# Substitutions in a minibinder against UPF0102 protein BIU90_06635

The target was UPF0102 protein BIU90_06635 from Actinomycetes, or possibly one domain of it.

Target sequence: MGRAEIGQRGEDIATAWLERHGFTVIDRNWRCARGEVDIVARTAEAIVFVEVKTRTGTSAGHPLEAITRSKLRRLRHLVPAWFTAHPEHGAALIRIDAVAVHLVGSRTVVEHVAAVA

Starting binder sequence: MKLKKEGVTLEIEIGRNEKGKLYAMIFIRGPGQKKILYINNPEVLKRARRILKTFLKKPKSAFPLFR

All structures and effects on binding were computed, and none was measured.

(1) Y38W replaced Tyr38, in the binder's fourth strand, which lay against the target's helical residues Pro80 and Phe83 and formed a main-chain hydrogen bond with its Ala92. The model expected binding to hold, and the starting sequence remained the working design. Trp38 made the same contacts, so the larger ring apparently fitted without adding anything useful.

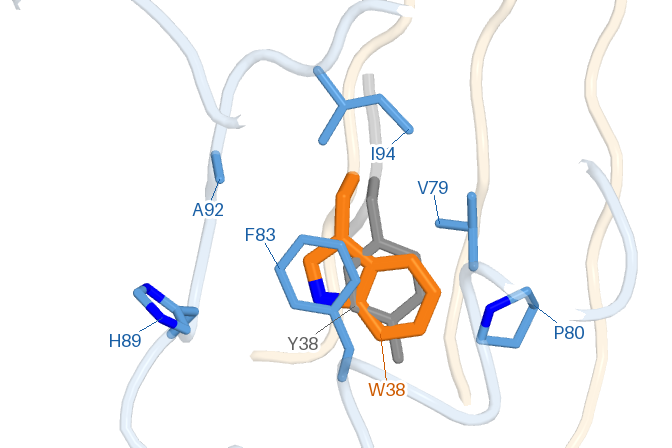
Y38W near target Pro80, Phe83 and Ala92, with the old side chain in gray, the new one in orange and target residues in blue. In every panel, a dashed line is a polar contact in that particular model; some don't hold up in repeat predictions, and the text doesn't count them.

(2) N40Y altered a binder loop where Asn40 shared a main-chain hydrogen bond with target Gly90. Predicted affinity went up, and this mutant became the working design. Tyr40 kept that bond, and binder Lys34 gained contact with target Ala115. The ring may have supplied useful nonpolar surface, but it showed no steady contact of its own in this model, leaving the cause uncertain.

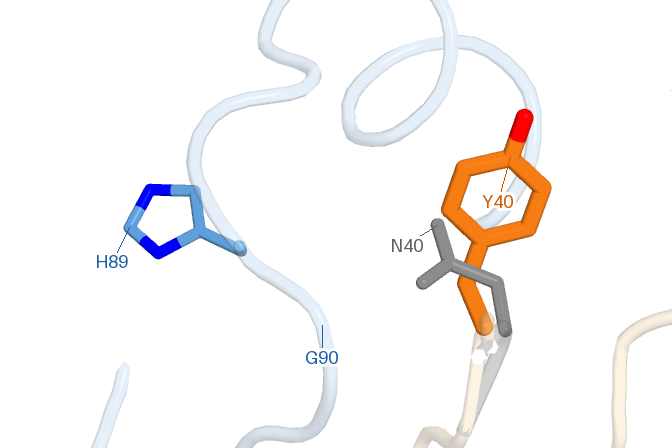
N40Y beside target His89 and Gly90.

(3) Y38I put a branched aliphatic side chain in place of the binder ring that met target Pro80 and Phe83. Computed affinity stayed level with the working design, which kept Tyr38. Ile38 preserved these contacts and the main-chain bond to target Ala92, and also nestled against that alanine. Binder Tyr40 now touched target Phe83 and hydrogen-bonded to the Pro80 backbone. Position 38 thus seemed to accept hydrophobic side chains of quite different shapes.

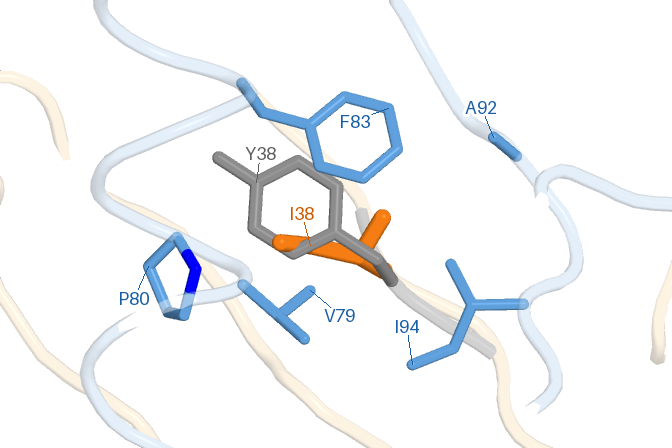
Y38I among target Val79, Pro80, Phe83, Ala92 and Ile94.

(4) L37I changed the branching of Leu37, which rested on target Leu93 from the binder's fourth strand. In the modelled complex the mutant appeared a much weaker binder, and it was dropped. Ile37 only grazed target Ala92, Leu93 and Ile94. Nearby, binder Lys35 and Ile36 picked up target Leu93 and Ile96, respectively, while Lys34 traded its contact with Ala115 for a hydrogen bond to the Val116 backbone. Branching next to the main chain probably kept the side chain from settling onto Leu93.

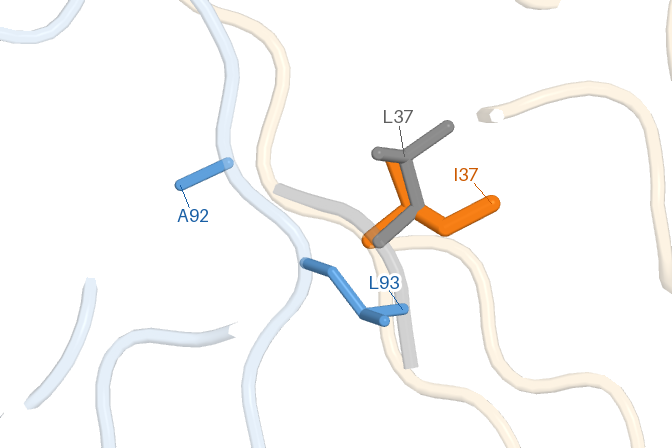
L37I next to target Ala92 and Leu93.

(5) F66Y added a hydroxyl to Phe66, a loop residue near the binder's C-terminus that also touched target Leu93. The predicted verdict was far worse, and Phe66 stayed. The model could not place this mutant on the target with confidence. A polar group may have been costly in the nonpolar cluster around Leu93, or may have disturbed the binder's own packing.

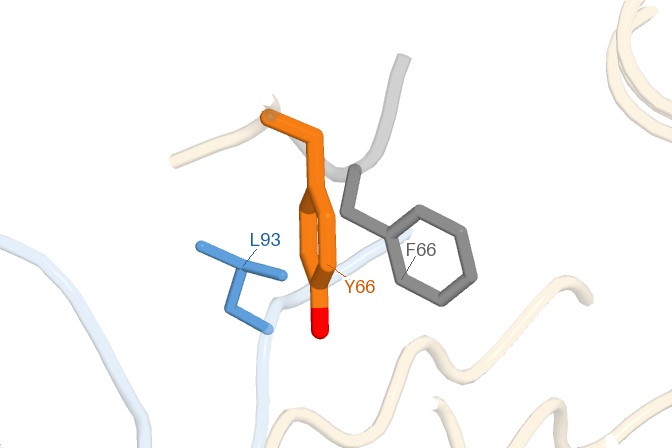
F66Y laid onto the earlier design's pose, with target Leu93.

(6) M25N replaced Met25, which extended from the binder's third strand onto Val79 and Pro80 of the target helix. The model expected binding to fall sharply, and the substitution was discarded. No reliable bound arrangement emerged. The short, polar asparagine was presumably a poor cover for the hydrophobic patch that methionine had reached.

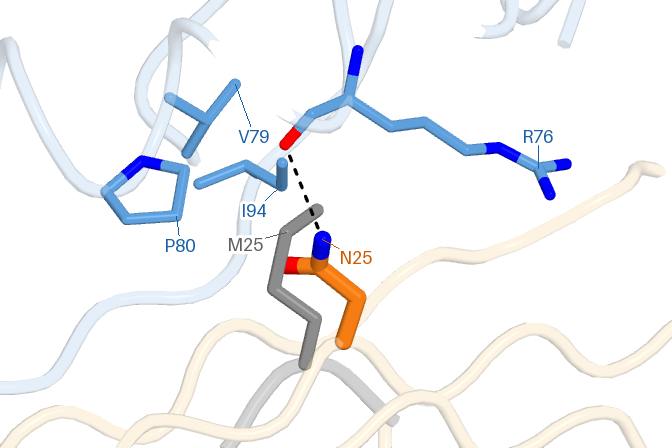
M25N with target Arg76, Val79, Pro80 and Ile94.

(7) M25K placed a long, positively charged side chain at the same binder site, where methionine met target Val79 and Pro80. Predicted affinity went down, and Met25 was retained. Lys25 sat close to the likewise positive Arg76 of the target, whose salt bridges with binder Glu11 and Glu13 disappeared, although binder Leu37 gained contact with target Ala92. Charge repulsion and the loss of nonpolar packing probably both contributed.

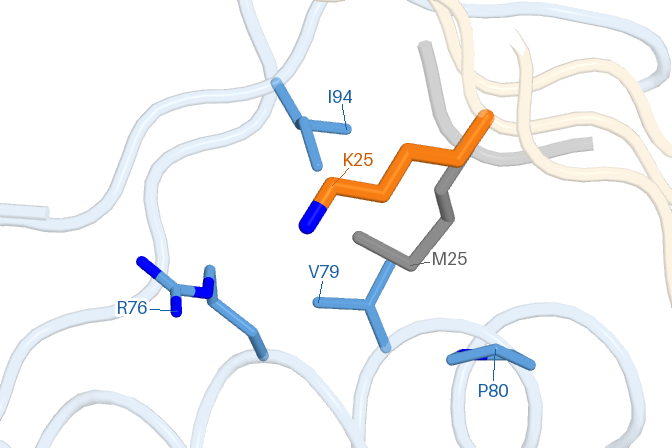
M25K with target Arg76, Val79, Pro80 and Ile94.

(8) L37F introduced an aromatic ring where binder Leu37 lay against target Leu93. Computed affinity fell relative to the working design, which was left unchanged. Phe37 still met Leu93, so the contacts did not explain the decline. The rigid, flat ring may simply have fitted less well than leucine.

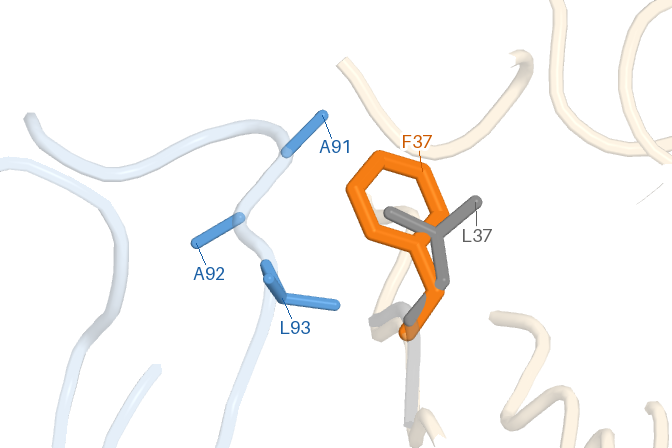
L37F alongside target Ala91, Ala92 and Leu93.

(9) Y40F removed the hydroxyl from binder Tyr40, whose main chain was bonded to target Gly90. Modelled with the target, the mutant seemed no different as a binder, and the working design kept tyrosine. Phe40 maintained the bond to Gly90. Whatever tyrosine contributed here therefore probably came from its ring.

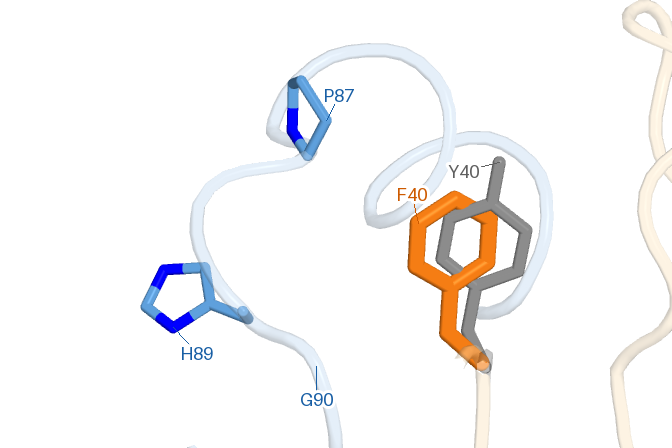
Y40F near target Pro87, His89 and Gly90.

(10) Y23V shrank Tyr23, a residue of the binder's third strand that leaned on target Pro80. The prediction was far worse, and the mutant was set aside. Its position on the target could not be modelled with confidence. Aromatic rings stack well against proline, and valine was probably too short to replace that interaction.

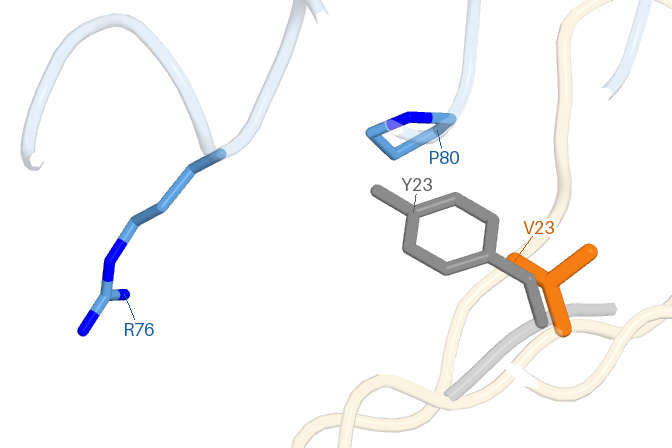
Y23V with target Arg76 and Pro80.

(11) L37V shortened the binder leucine that contacted target Leu93. The model expected binding to fall, so Leu37 was again kept. Like isoleucine, Val37 merely brushed target Ala92, Leu93 and Ile94. With both β-branched residues and the bulkier phenylalanine scoring below it, leucine seemed to be preferred for its particular reach and shape.

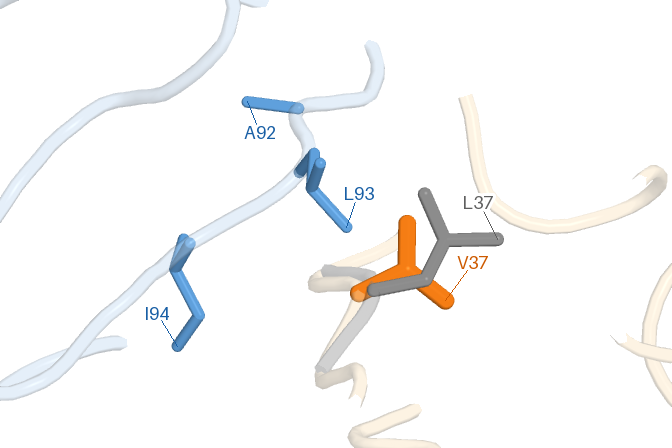
L37V next to target Ala92, Leu93 and Ile94.

(12) N17D put a negative charge at the position of Asn17, in the binder's second strand, which touched and hydrogen-bonded to target Thr84. Predicted affinity went up, and the substitution joined N40Y in the working design. Asp17 preserved these interactions, and binder Tyr40 now also rested on Thr84. A carboxylate may have accepted a stronger hydrogen bond from the threonine hydroxyl than the amide had, while occupying nearly the same space.

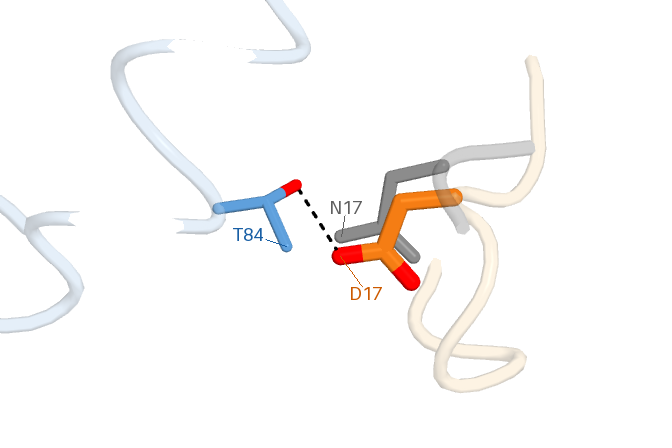
N17D beside target Thr84.

(13) M25Q exchanged binder Met25, the partner of target Val79 and Pro80, for an uncharged polar residue of similar length. Computed affinity fell far below that of the working design, and methionine stayed. The model gave no dependable complex. Considered with the asparagine and lysine mutants, this suggested that length was not enough and that the site needed a nonpolar side chain.

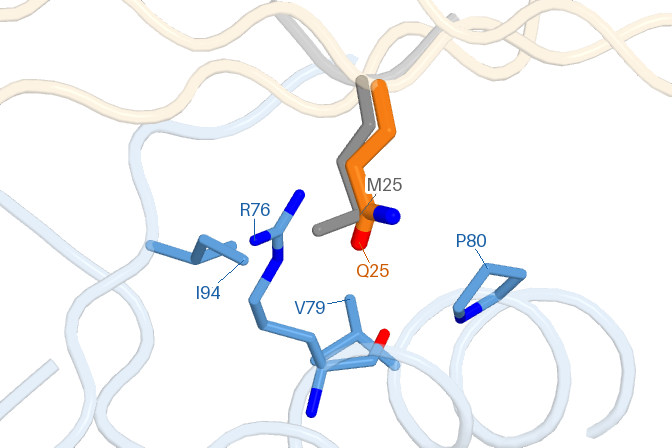
M25Q with target Arg76, Val79, Pro80 and Ile94.

(14) E13P replaced Glu13, which formed a salt bridge from the binder's second strand to target Arg76. The modelled mutant appeared to bind far more weakly and was not carried forward. No trustworthy binding geometry was found. Proline removed the charge and, lacking a backbone NH, may also have disrupted the strand; the two effects could not be separated.

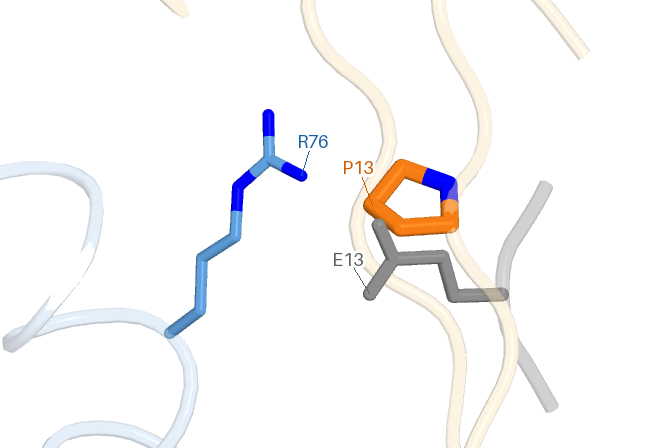
E13P near target Arg76.

(15) D17K reversed the charge of binder Asp17, which touched target Thr84 and was hydrogen-bonded to it. The predicted verdict was worse, and the working design retained aspartate. Lys17 still touched Thr84 but lost the hydrogen bond, and binder Lys19 and Tyr40 no longer lay against that threonine. The site apparently suited a short hydrogen-bond acceptor, as asparagine and aspartate were and lysine was not.

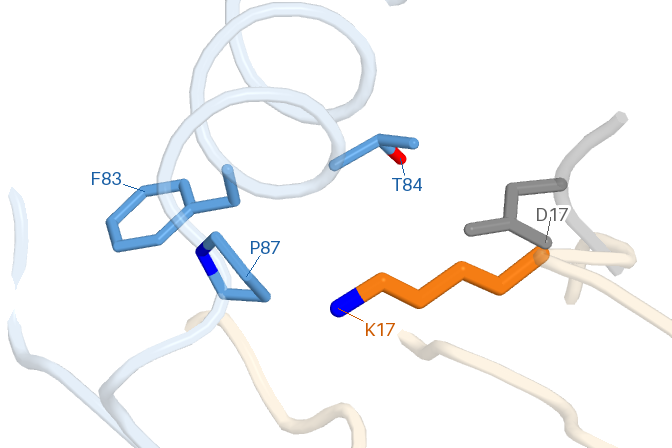
D17K with target Phe83, Thr84 and Pro87.

(16) E11P replaced Glu11, another glutamate of the binder's second strand that paired with target Arg76. The model expected binding to fall steeply, and Glu11 was kept. The mutant could not be confidently positioned on the target. As at position 13, the lost salt bridge, a distorted strand or both could have been responsible.

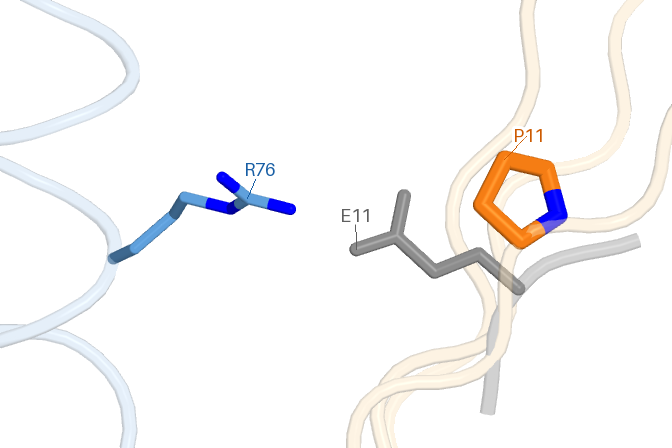
E11P near target Arg76.

(17) G32D added an acidic side chain at Gly32, a binder loop residue with no persistent target contact. Predicted affinity went up, and the substitution entered the working design alongside N17D and N40Y. Asp32 had no persistent contact either, so the interface offered no direct explanation. It may have restrained the loop or tempered the positive charge of the lysine-rich binder.

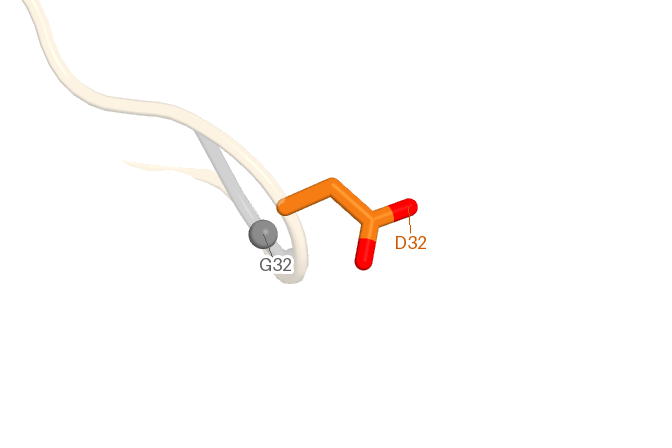
G32D, with no target residue close enough to be drawn.

(18) E13K reversed the charge of binder Glu13, a salt-bridge partner of target Arg76. Computed affinity fell relative to the working design, and the substitution was rejected. Lys13 made no lasting contact with the target, and binder Glu11 also lost its bridge to Arg76. New contacts from binder Leu37 and Phe66 to target Ala92 and Leu93, respectively, did not compensate. Because lysine is readily accommodated in strands, the result suggested that the negative charge itself mattered.

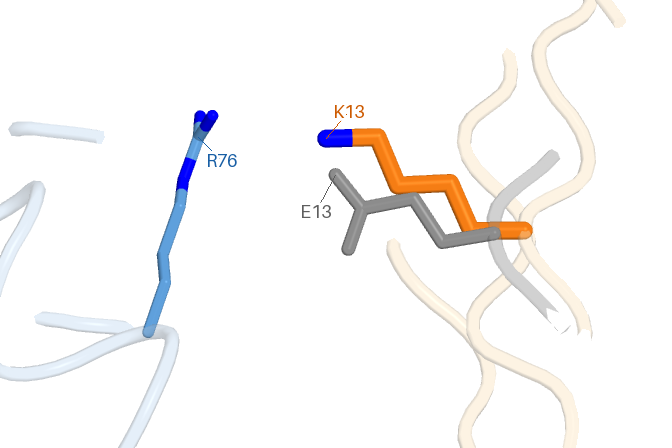
E13K near target Arg76.

(19) Y40N restored the original asparagine in place of binder Tyr40, which by then lay against target Thr84 and Pro87 while bonding through its main chain to Gly90. In the modelled complex the mutant seemed a much weaker binder, and tyrosine was retained. Asn40 kept the Gly90 bond but lost the contacts with Thr84 and Pro87. Binder Ile39 gained contact with target Ala91, and the hydrogen bond from binder Asn41 to Gly90 shifted to one between main chains. The loss supported the inference that an aromatic ring at position 40 helped by covering the end of the target helix and the adjoining loop.

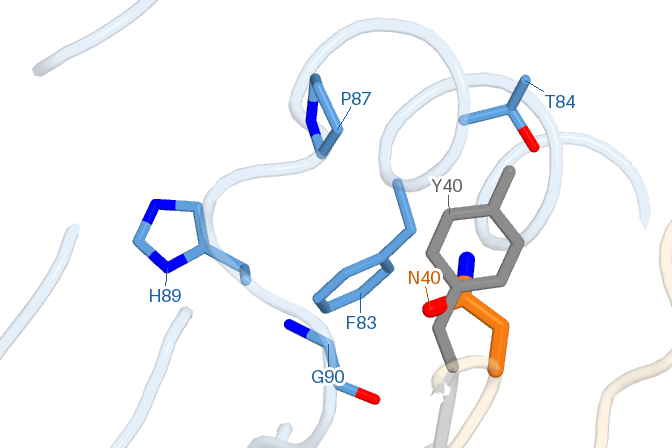
Y40N among target Phe83, Thr84, Pro87, His89 and Gly90.

The best design overall carried N17D+G32D+N40Y. It was predicted to bind far better than the starting design, and its interface was modelled with confidence.

Final binder sequence: MKLKKEGVTLEIEIGRDEKGKLYAMIFIRGPDQKKILYIYNPEVLKRARRILKTFLKKPKSAFPLFR

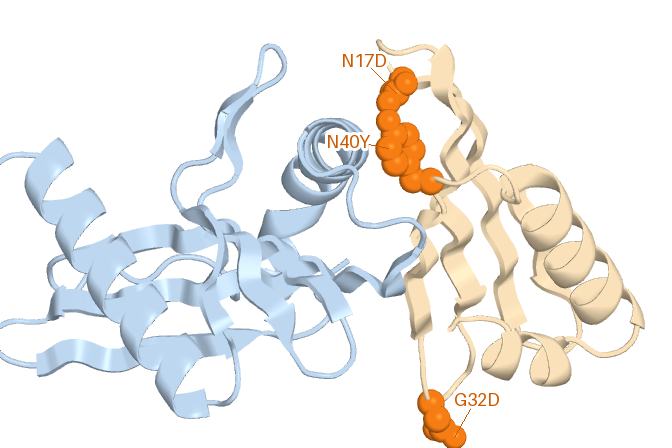
The whole final complex, with the target in pale blue, the binder in pale orange and the side chains that differ from the start as orange spheres.

The predictions favored a binder that paired its main chain with the target's exposed strand and neighboring loop while covering the adjacent helix with side chains. Binder Ile36, Tyr38 and Tyr40 supplied backbone hydrogen bonds to target Ile94, Ala92 and Gly90, respectively, and binder Lys34 bonded to the backbone of target Ala115 and Ala117.

Along the helix, target Arg76 called for acidic partners at binder positions 11 and 13. Target Val79 and Pro80 were best served by the nonpolar Met25, with the ring of Tyr23 also on Pro80. Position 38, facing Pro80 and Phe83, accepted tyrosine, tryptophan or isoleucine about equally. Target Thr84 favored a short hydrogen-bond acceptor at position 17, preferably aspartate, and an aromatic residue at position 40, where phenylalanine did about as well as tyrosine. On the target strand, Leu93 was best matched by binder Leu37 and Phe66. Aspartate was preferred to glycine at binder position 32 for reasons that remained unclear.

The predictions argued against lysine near target Arg76 or at binder position 17, proline at 11 or 13, polar residues at 25, smaller replacements for the rings at 23 and 40, β-branched or aromatic residues at 37, and an added hydroxyl at 66.